Fitting a nanobody to the strands of a DUF4625 protein

An exposed stretch of beta strand poses a mixed chemical problem. Its backbone offers hydrogen bonds that demand precise geometry, while its side chains set greasy patches beside charged groups that are comfortable in water. This site, on a DUF4625 domain-containing protein from an Ignavibacteriota bacterium, has both features.

Target sequence: MKFVNFLLLFTFLLVTSCSNKPEPNLELFSPEAFAFDVGDYWEVNAEVYAKGFDYKESGDTVISKLVYWIDLVSPKGDTLKSIFDDSIEEYSNKVIPEMSLEAQLEIDTSYVKGNYKFIFNVKDDISKQKKSITAKFELE

Starting nanobody: QVQLVETGGGLVQPGGSLRLSCTASGFTFSSYAMTWYRQAPGKQRELVAVINSDGSDTNYTDSVRGRFTISRDNTKNMVYLQMNSLKPEDTAVYYCNVFGRRSWGQGTQVTVSS

Backbone model:
Amino acid sequence: MKFVNFLLLFTFLLVTSCSNKPEPNLELFSPEAFAFDVGDYWEVNAEVYAKGFDYKESGDTVISKLVYWIDLVSPKGDTLKSIFDDSIEEYSNKVIPEMSLEAQLEIDTSYVKGNYKFIFNVKDDISKQKKSITAKFELE
Amino acid sequence: QVQLVETGGGLVQPGGSLRLSCTASGFTFSSYAMTWYRQAPGKQRELVAVINSDGSDTNYTDSVRGRFTISRDNTKNMVYLQMNSLKPEDTAVYYCNVFGRRSWGQGTQVTVSS
């Protein structure tokens, strides 16, 4: 006569929220720049998106920081470095998937007409990864 | 609101020197490149010099290269133009400005005359 002891095994389901933190892979995408003539100057707007930047945790908060600077390339190929510098530091309760990086300039009519470029230079202040991307515009 | 105040102009003989100063307020000065422009009577305003946001890179129009030096002090929100070996052709009202912005001060008159 075999007695089967019913042992109630309470299996603790360890829900590890453990995705290992993926390796950061800074990527810049969707560069846009355009100029429109507002009479005695051009209003130039530019935007670039970033993803794959790193984060750090402080309690319940996720922190990401990008530092960026913009170079201007003239139609002749002359480059003026760092016409604008900024940083974006974002605080969230979740990992931040993307940031937008923007510039707005008023360029007067003393500038030669033609094809210009912005070079967006972006550094992830946490991973130290650095990438650059070009946004083209024309002064007509 | 951006405010720019130019000082240091005056009357000087050919071959002389002047130092222009610009005090800036109303924006994050250290984030922007700064420029000097000049406008002579009956002429269009022309770019003279540019300095990037941290002062590490400069450029000049050909007529002033080697004679003028642009510099900045981000702790004082100031930009400078050291003008050496002045010529009558340098006679103009000089303006500083924020690169990519169109807020003008009163300017400072430089007159080079014997």

Numbering is sequential along each chain, not by an antibody scheme. All structures are computed, and every reported effect is a prediction rather than a measurement.

Initially, the nanobody's CDR1 and CDR2 loops pair with the target's backbone at Ser82, Ile83 and Asp85, while CDR3 pairs with Glu106. Each design makes swaps in the template, the best nanobody so far, and is compared with it.

What happens with Y32N/R102Y, in CDR1 and CDR3? The modelled interface improves greatly, and this becomes the template. Asn32 rests against the target's Phe84, as tyrosine did. Tyr102 gives up arginine's salt bridge to the target's Asp40, but packs against Asp40, Tyr41, Glu106 and Asp108 and gains a backbone hydrogen bond to Glu106. Close fit may matter more than charge here, though neither swap is tested alone.

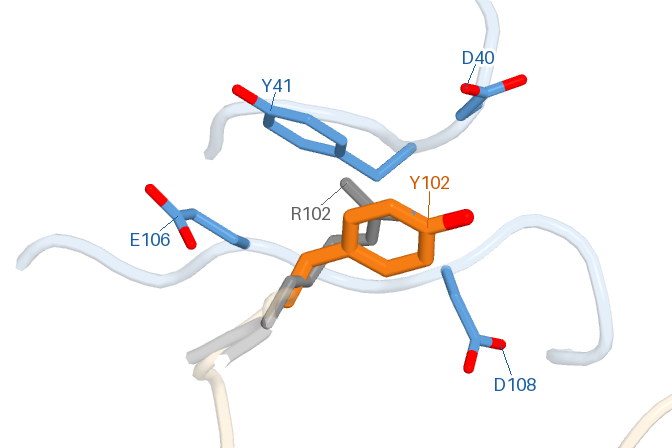
R102Y beside the target's Asp40, Tyr41, Glu106 and Asp108, with the old side chain gray, the new one orange and target residues blue. Throughout, dashed lines are the polar contacts of just the one model drawn; the discussion ignores those that don't recur across predictions.

How does CDR1 take S31G/N32I? The design is a poorer predicted binder. Ile32 still touches the target's Phe84, and Gly31 keeps the backbone pairing with Asp85, but serine's additional hydrogen bond to that residue disappears. That loss, or glycine's flexibility, could be responsible.

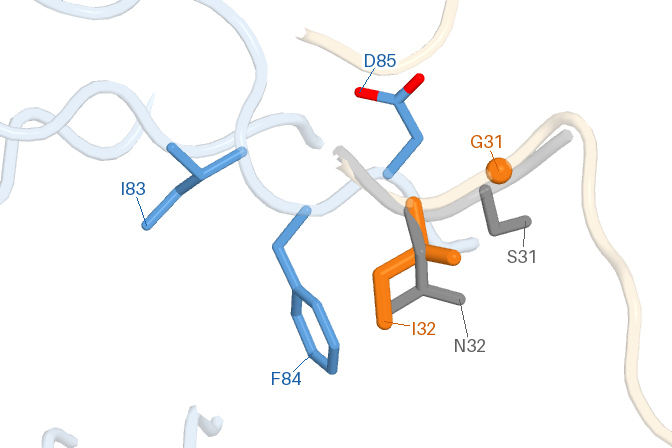
S31G/N32I near the target's Ile83, Phe84 and Asp85.

What about N52A/R101Q, in CDR2 and CDR3? The modelled interface deteriorates sharply. Asn52 lay against the target's Ser82, whereas the shorter alanine only grazes Lys81 and Ser82. Position 101 hardly reaches the target's Glu106 either way, so the contacts point toward the missing asparagine without proving it.

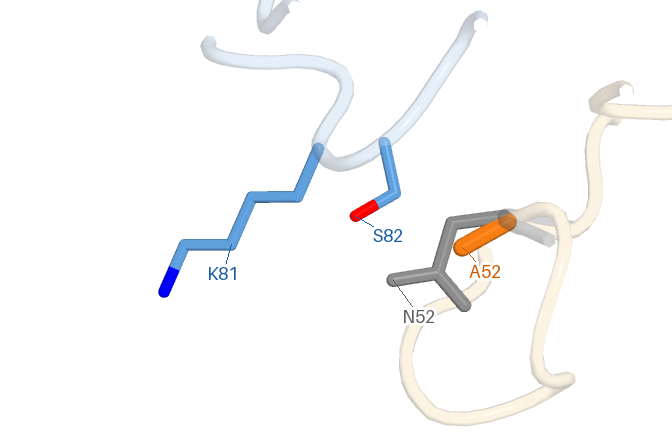
N52A beside the target's Lys81 and Ser82.

What does S53L do alone in CDR2? It gives a better predicted binder and is carried forward. Leucine preserves the backbone pairing with the target's Ser82 and trades serine's hydrogen bond to Asp85 for packing along Ser82, Ile83, Phe84 and Asp85. Covering this surface appears to be worth more than the polar contact. The binder's Asp57 also gains a hydrogen bond to the backbone of the target's Lys81.

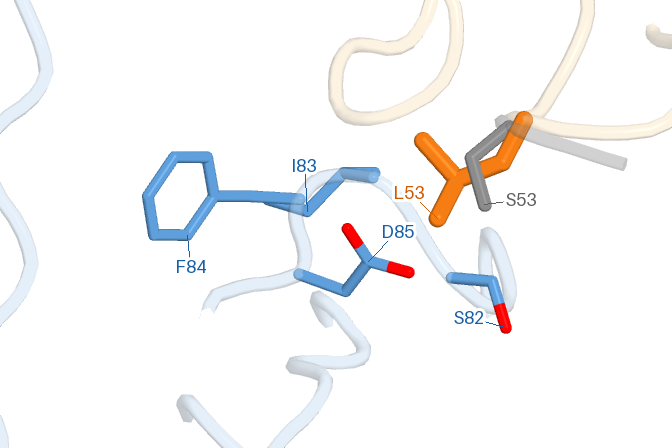
S53L along the target's Ser82 to Asp85.

And L53V/Y102I, which branches both side chains close to the backbone? The modelled interface improves, making this the template. Val53 keeps the target's Ser82 and Phe84, and Ile102 keeps Tyr41 and Glu106, so each touches less than before. However, the binder's Arg101 now pairs with the backbone of Glu106, and framework Arg45 forms a salt bridge with the target's Asp108. Beta-branched residues favor extended backbones, which may help the loops align.

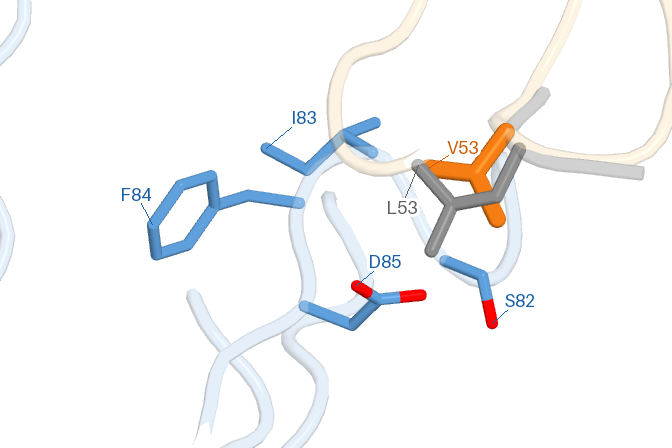
L53V along the target's Ser82 to Asp85.

Where does D57K/F99Y/R101Y, spanning CDR2 and CDR3, lead? To a far poorer predicted binder, with no reliable docking arrangement. In the template, Asp57 contacts the target's Leu80 and Lys81, Phe99 nestles against Leu72, Ile83 and Tyr111, and Arg101 pairs with Glu106. Reversing a charge near lysine or adding a hydroxyl to a greasy patch could each be costly.

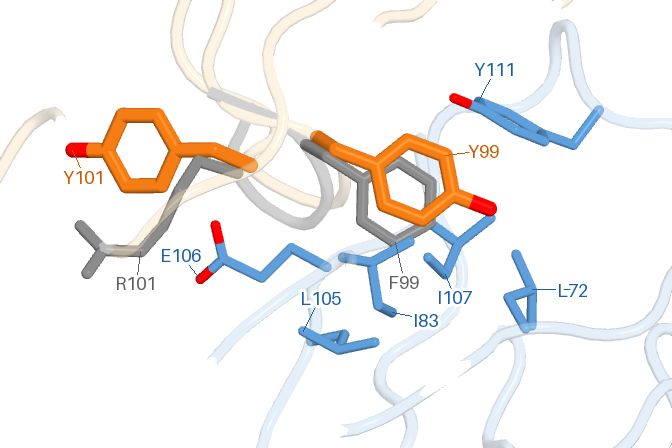
F99Y/R101Y laid onto the earlier design's pose, with the target's Leu72, Ile83, Leu105, Glu106, Ile107 and Tyr111.

How does N32S/D57H fare in CDR1 and CDR2? Its modelled interface deteriorates badly. Ser32 loses asparagine's contact with the target's Phe84 and just brushes Ile83. His57 stays against Leu80, but its hydrogen bond goes to the backbone of Thr79 instead of Lys81. Either change might loosen the hold on this stretch.

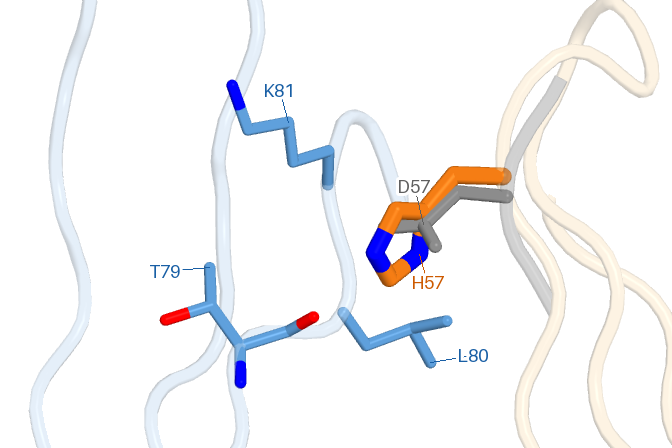
D57H beside the target's Thr79, Leu80 and Lys81.

What comes of A33V/V53S, enlarging a CDR1 residue and shrinking one in CDR2? A much poorer predicted binder. Val33 touches the target's Ile83 but loses alanine's backbone pairing with it. Ser53 makes no consistent contact, and the binder's Ser31 lets go of Asp85. Extra bulk at 33 may pry the backbones apart just as packing at 53 is removed.

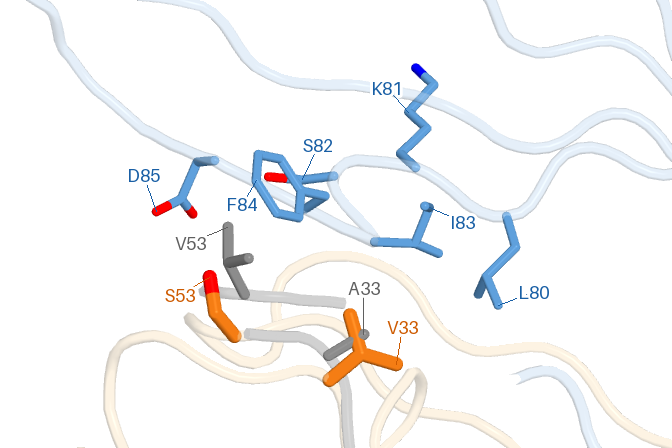
A33V/V53S along the target's Leu80 to Asp85.

What follows from S56R/D57V in CDR2? The modelled interface deteriorates steeply. Neither serine nor arginine at 56 holds a steady contact. Val57 packs against the target's Leu80 and Lys81, but its side chain cannot replace aspartate's hydrogen bond. The binder's Asn32 and Arg101 also lose contacts, suggesting that the disturbance spreads to other loops.

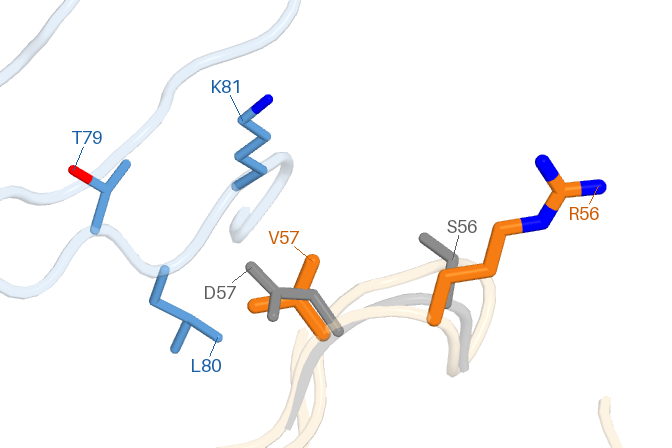
S56R/D57V near the target's Thr79, Leu80 and Lys81.

How do the conservative swaps D57E/F99L behave? They yield a far poorer predicted binder that the model cannot place confidently. Glutamate keeps the charge but may overshoot the target's Lys81 backbone, while leucine may fill the space by Leu72, Ile83 and Tyr111 less well than phenylalanine. Both explanations are tentative.

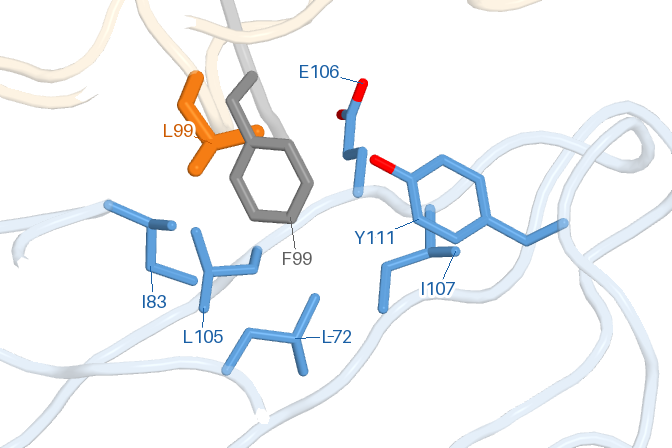
F99L among the target's Leu72, Ile83, Leu105, Glu106, Ile107 and Tyr111.

What about N52D/R101Q/I102L, in CDR2 and CDR3? Again the modelled interface deteriorates severely, and the pose is uncertain. The template's Asn52 hydrogen-bonds to the backbone of the target's Lys81, and aspartate lacks its donor group. The other swaps alter two residues that bond to the target's Glu106, so the cause cannot be singled out.

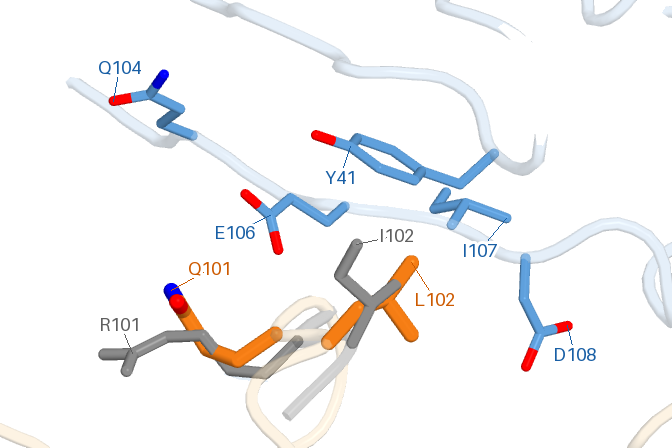
R101Q/I102L near the target's Tyr41, Gln104, Glu106, Ile107 and Asp108.

What does A33G/V50L/I102V, one swap in each loop, bring? A better predicted binder, which becomes the template. Gly33 sheds alanine's packing on the target's Ile83 but retains the backbone pairing. Leu50 meets Leu80 as valine did, and Val102 adds Asp108 to its contacts with Tyr41 and Glu106. The trio may seat the loops more snugly, although these modest contact changes do not settle why.

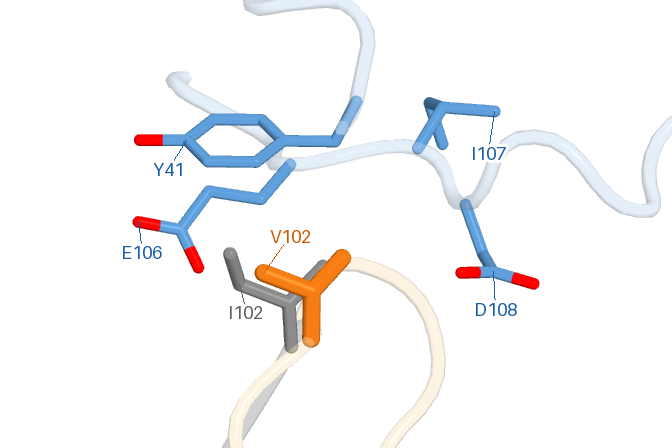
I102V beside the target's Tyr41, Glu106, Ile107 and Asp108.

What does V53S do by itself in CDR2? The modelled interface deteriorates greatly. Serine keeps the backbone pairing and adds hydrogen bonds to the target's Ser82 and Asp85, yet loses valine's packing on Ser82 and Phe84. The new bonds probably do little more than replace bonds to water, leaving the lost nonpolar contact uncompensated.

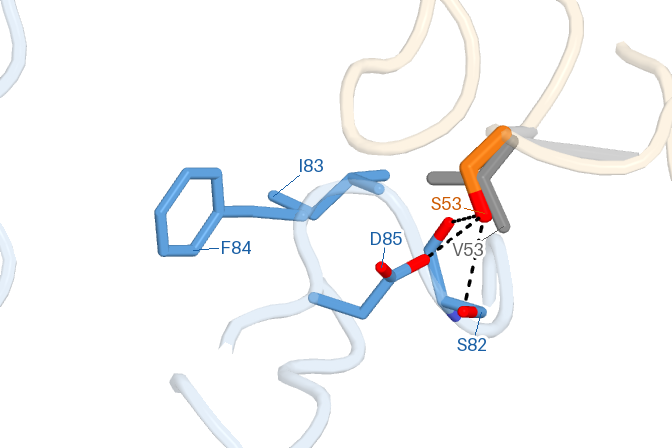
V53S along the target's Ser82 to Asp85.

How does CDR3 respond to F99L/G100N? The design is a much poorer predicted binder, without a dependable pose. The template's Phe99 contacts the target's Leu72, Ile83, Leu105, Ile107 and Tyr111, while Gly100 pairs with Glu106. Removing the ring could leave a gap, and adding a side chain next door could hinder that pairing.

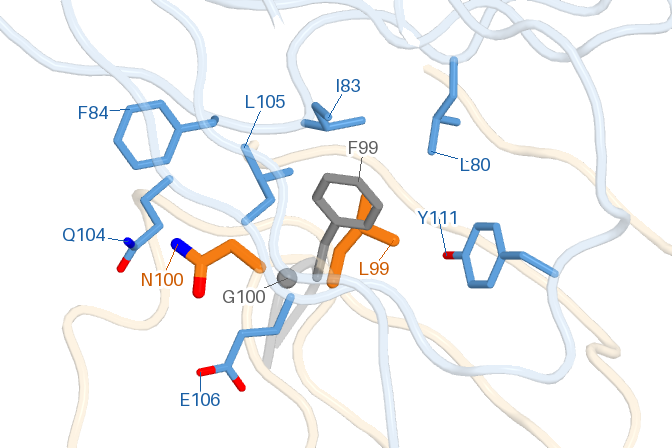
F99L/G100N with the target's Leu80, Ile83, Phe84, Gln104, Leu105, Glu106 and Tyr111.

What happens when G33W/V102L enlarges residues in CDR1 and CDR3? The modelled interface deteriorates heavily. Leu102 reproduces valine's contacts. Trp33 reaches the target's Leu80, Lys81, Ser82 and Ile83, but the pose shifts, the backbone pairing with Ile83 goes, and the binder's Ser31 releases Asp85. As with valine at 33, bulk seems to displace CDR1.

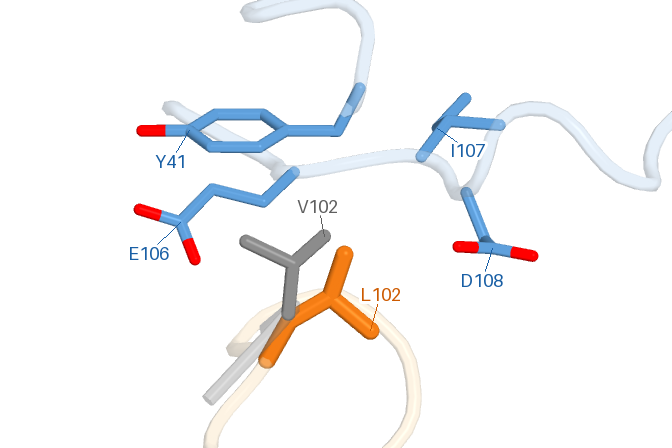
V102L beside the target's Tyr41, Glu106, Ile107 and Asp108.

The best design overall carries Y32N/A33G/V50L/S53V/R102V. It is a far better predicted binder than the start, with a confidently modelled interface.

Final nanobody: QVQLVETGGGLVQPGGSLRLSCTASGFTFSSNGMTWYRQAPGKQRELVALINVDGSDTNYTDSVRGRFTISRDNTKNMVYLQMNSLKPEDTAVYYCNVFGRVSWGQGTQVTVSS

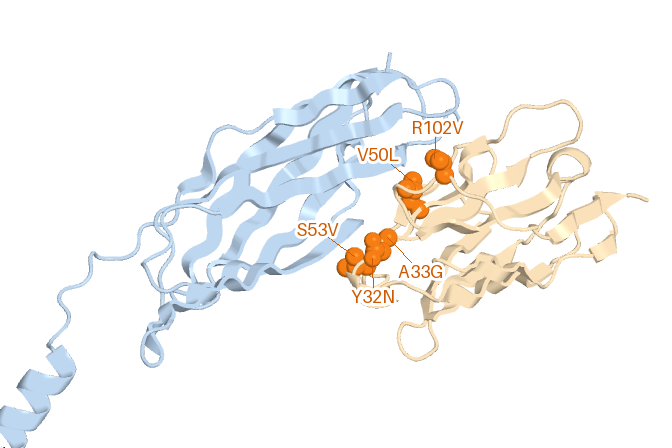
The final complex, with the target pale blue, the binder pale orange and side chains that differ from the start as orange spheres.

For this target, the predictions favor backbone pairing along two stretches. Binder positions 31, 33 and 53 meet the target's Asp85, Ile83 and Ser82, and positions 100 to 102 meet Glu106. Between them, Phe99 occupies the hydrophobic patch, and framework Tyr37, Arg45, Leu47 and Trp104 add support around the target's Asp108 and Tyr111.

The favored binder side chains are glycine or alanine at 33, glycine at 100, valine or leucine at 50 and 53, and a compact beta-branched residue at 102. Polar contacts come from Ser31, Asn52 and Asp57, with Asn32 resting on the target's Phe84. The predictions argue against serine at 53, the best-isolated finding, and against bulk at 33. Every design replacing Asn52, Asp57 or Phe99 is also a much poorer predicted binder, though always with other swaps present, so keeping all three is the cautious choice.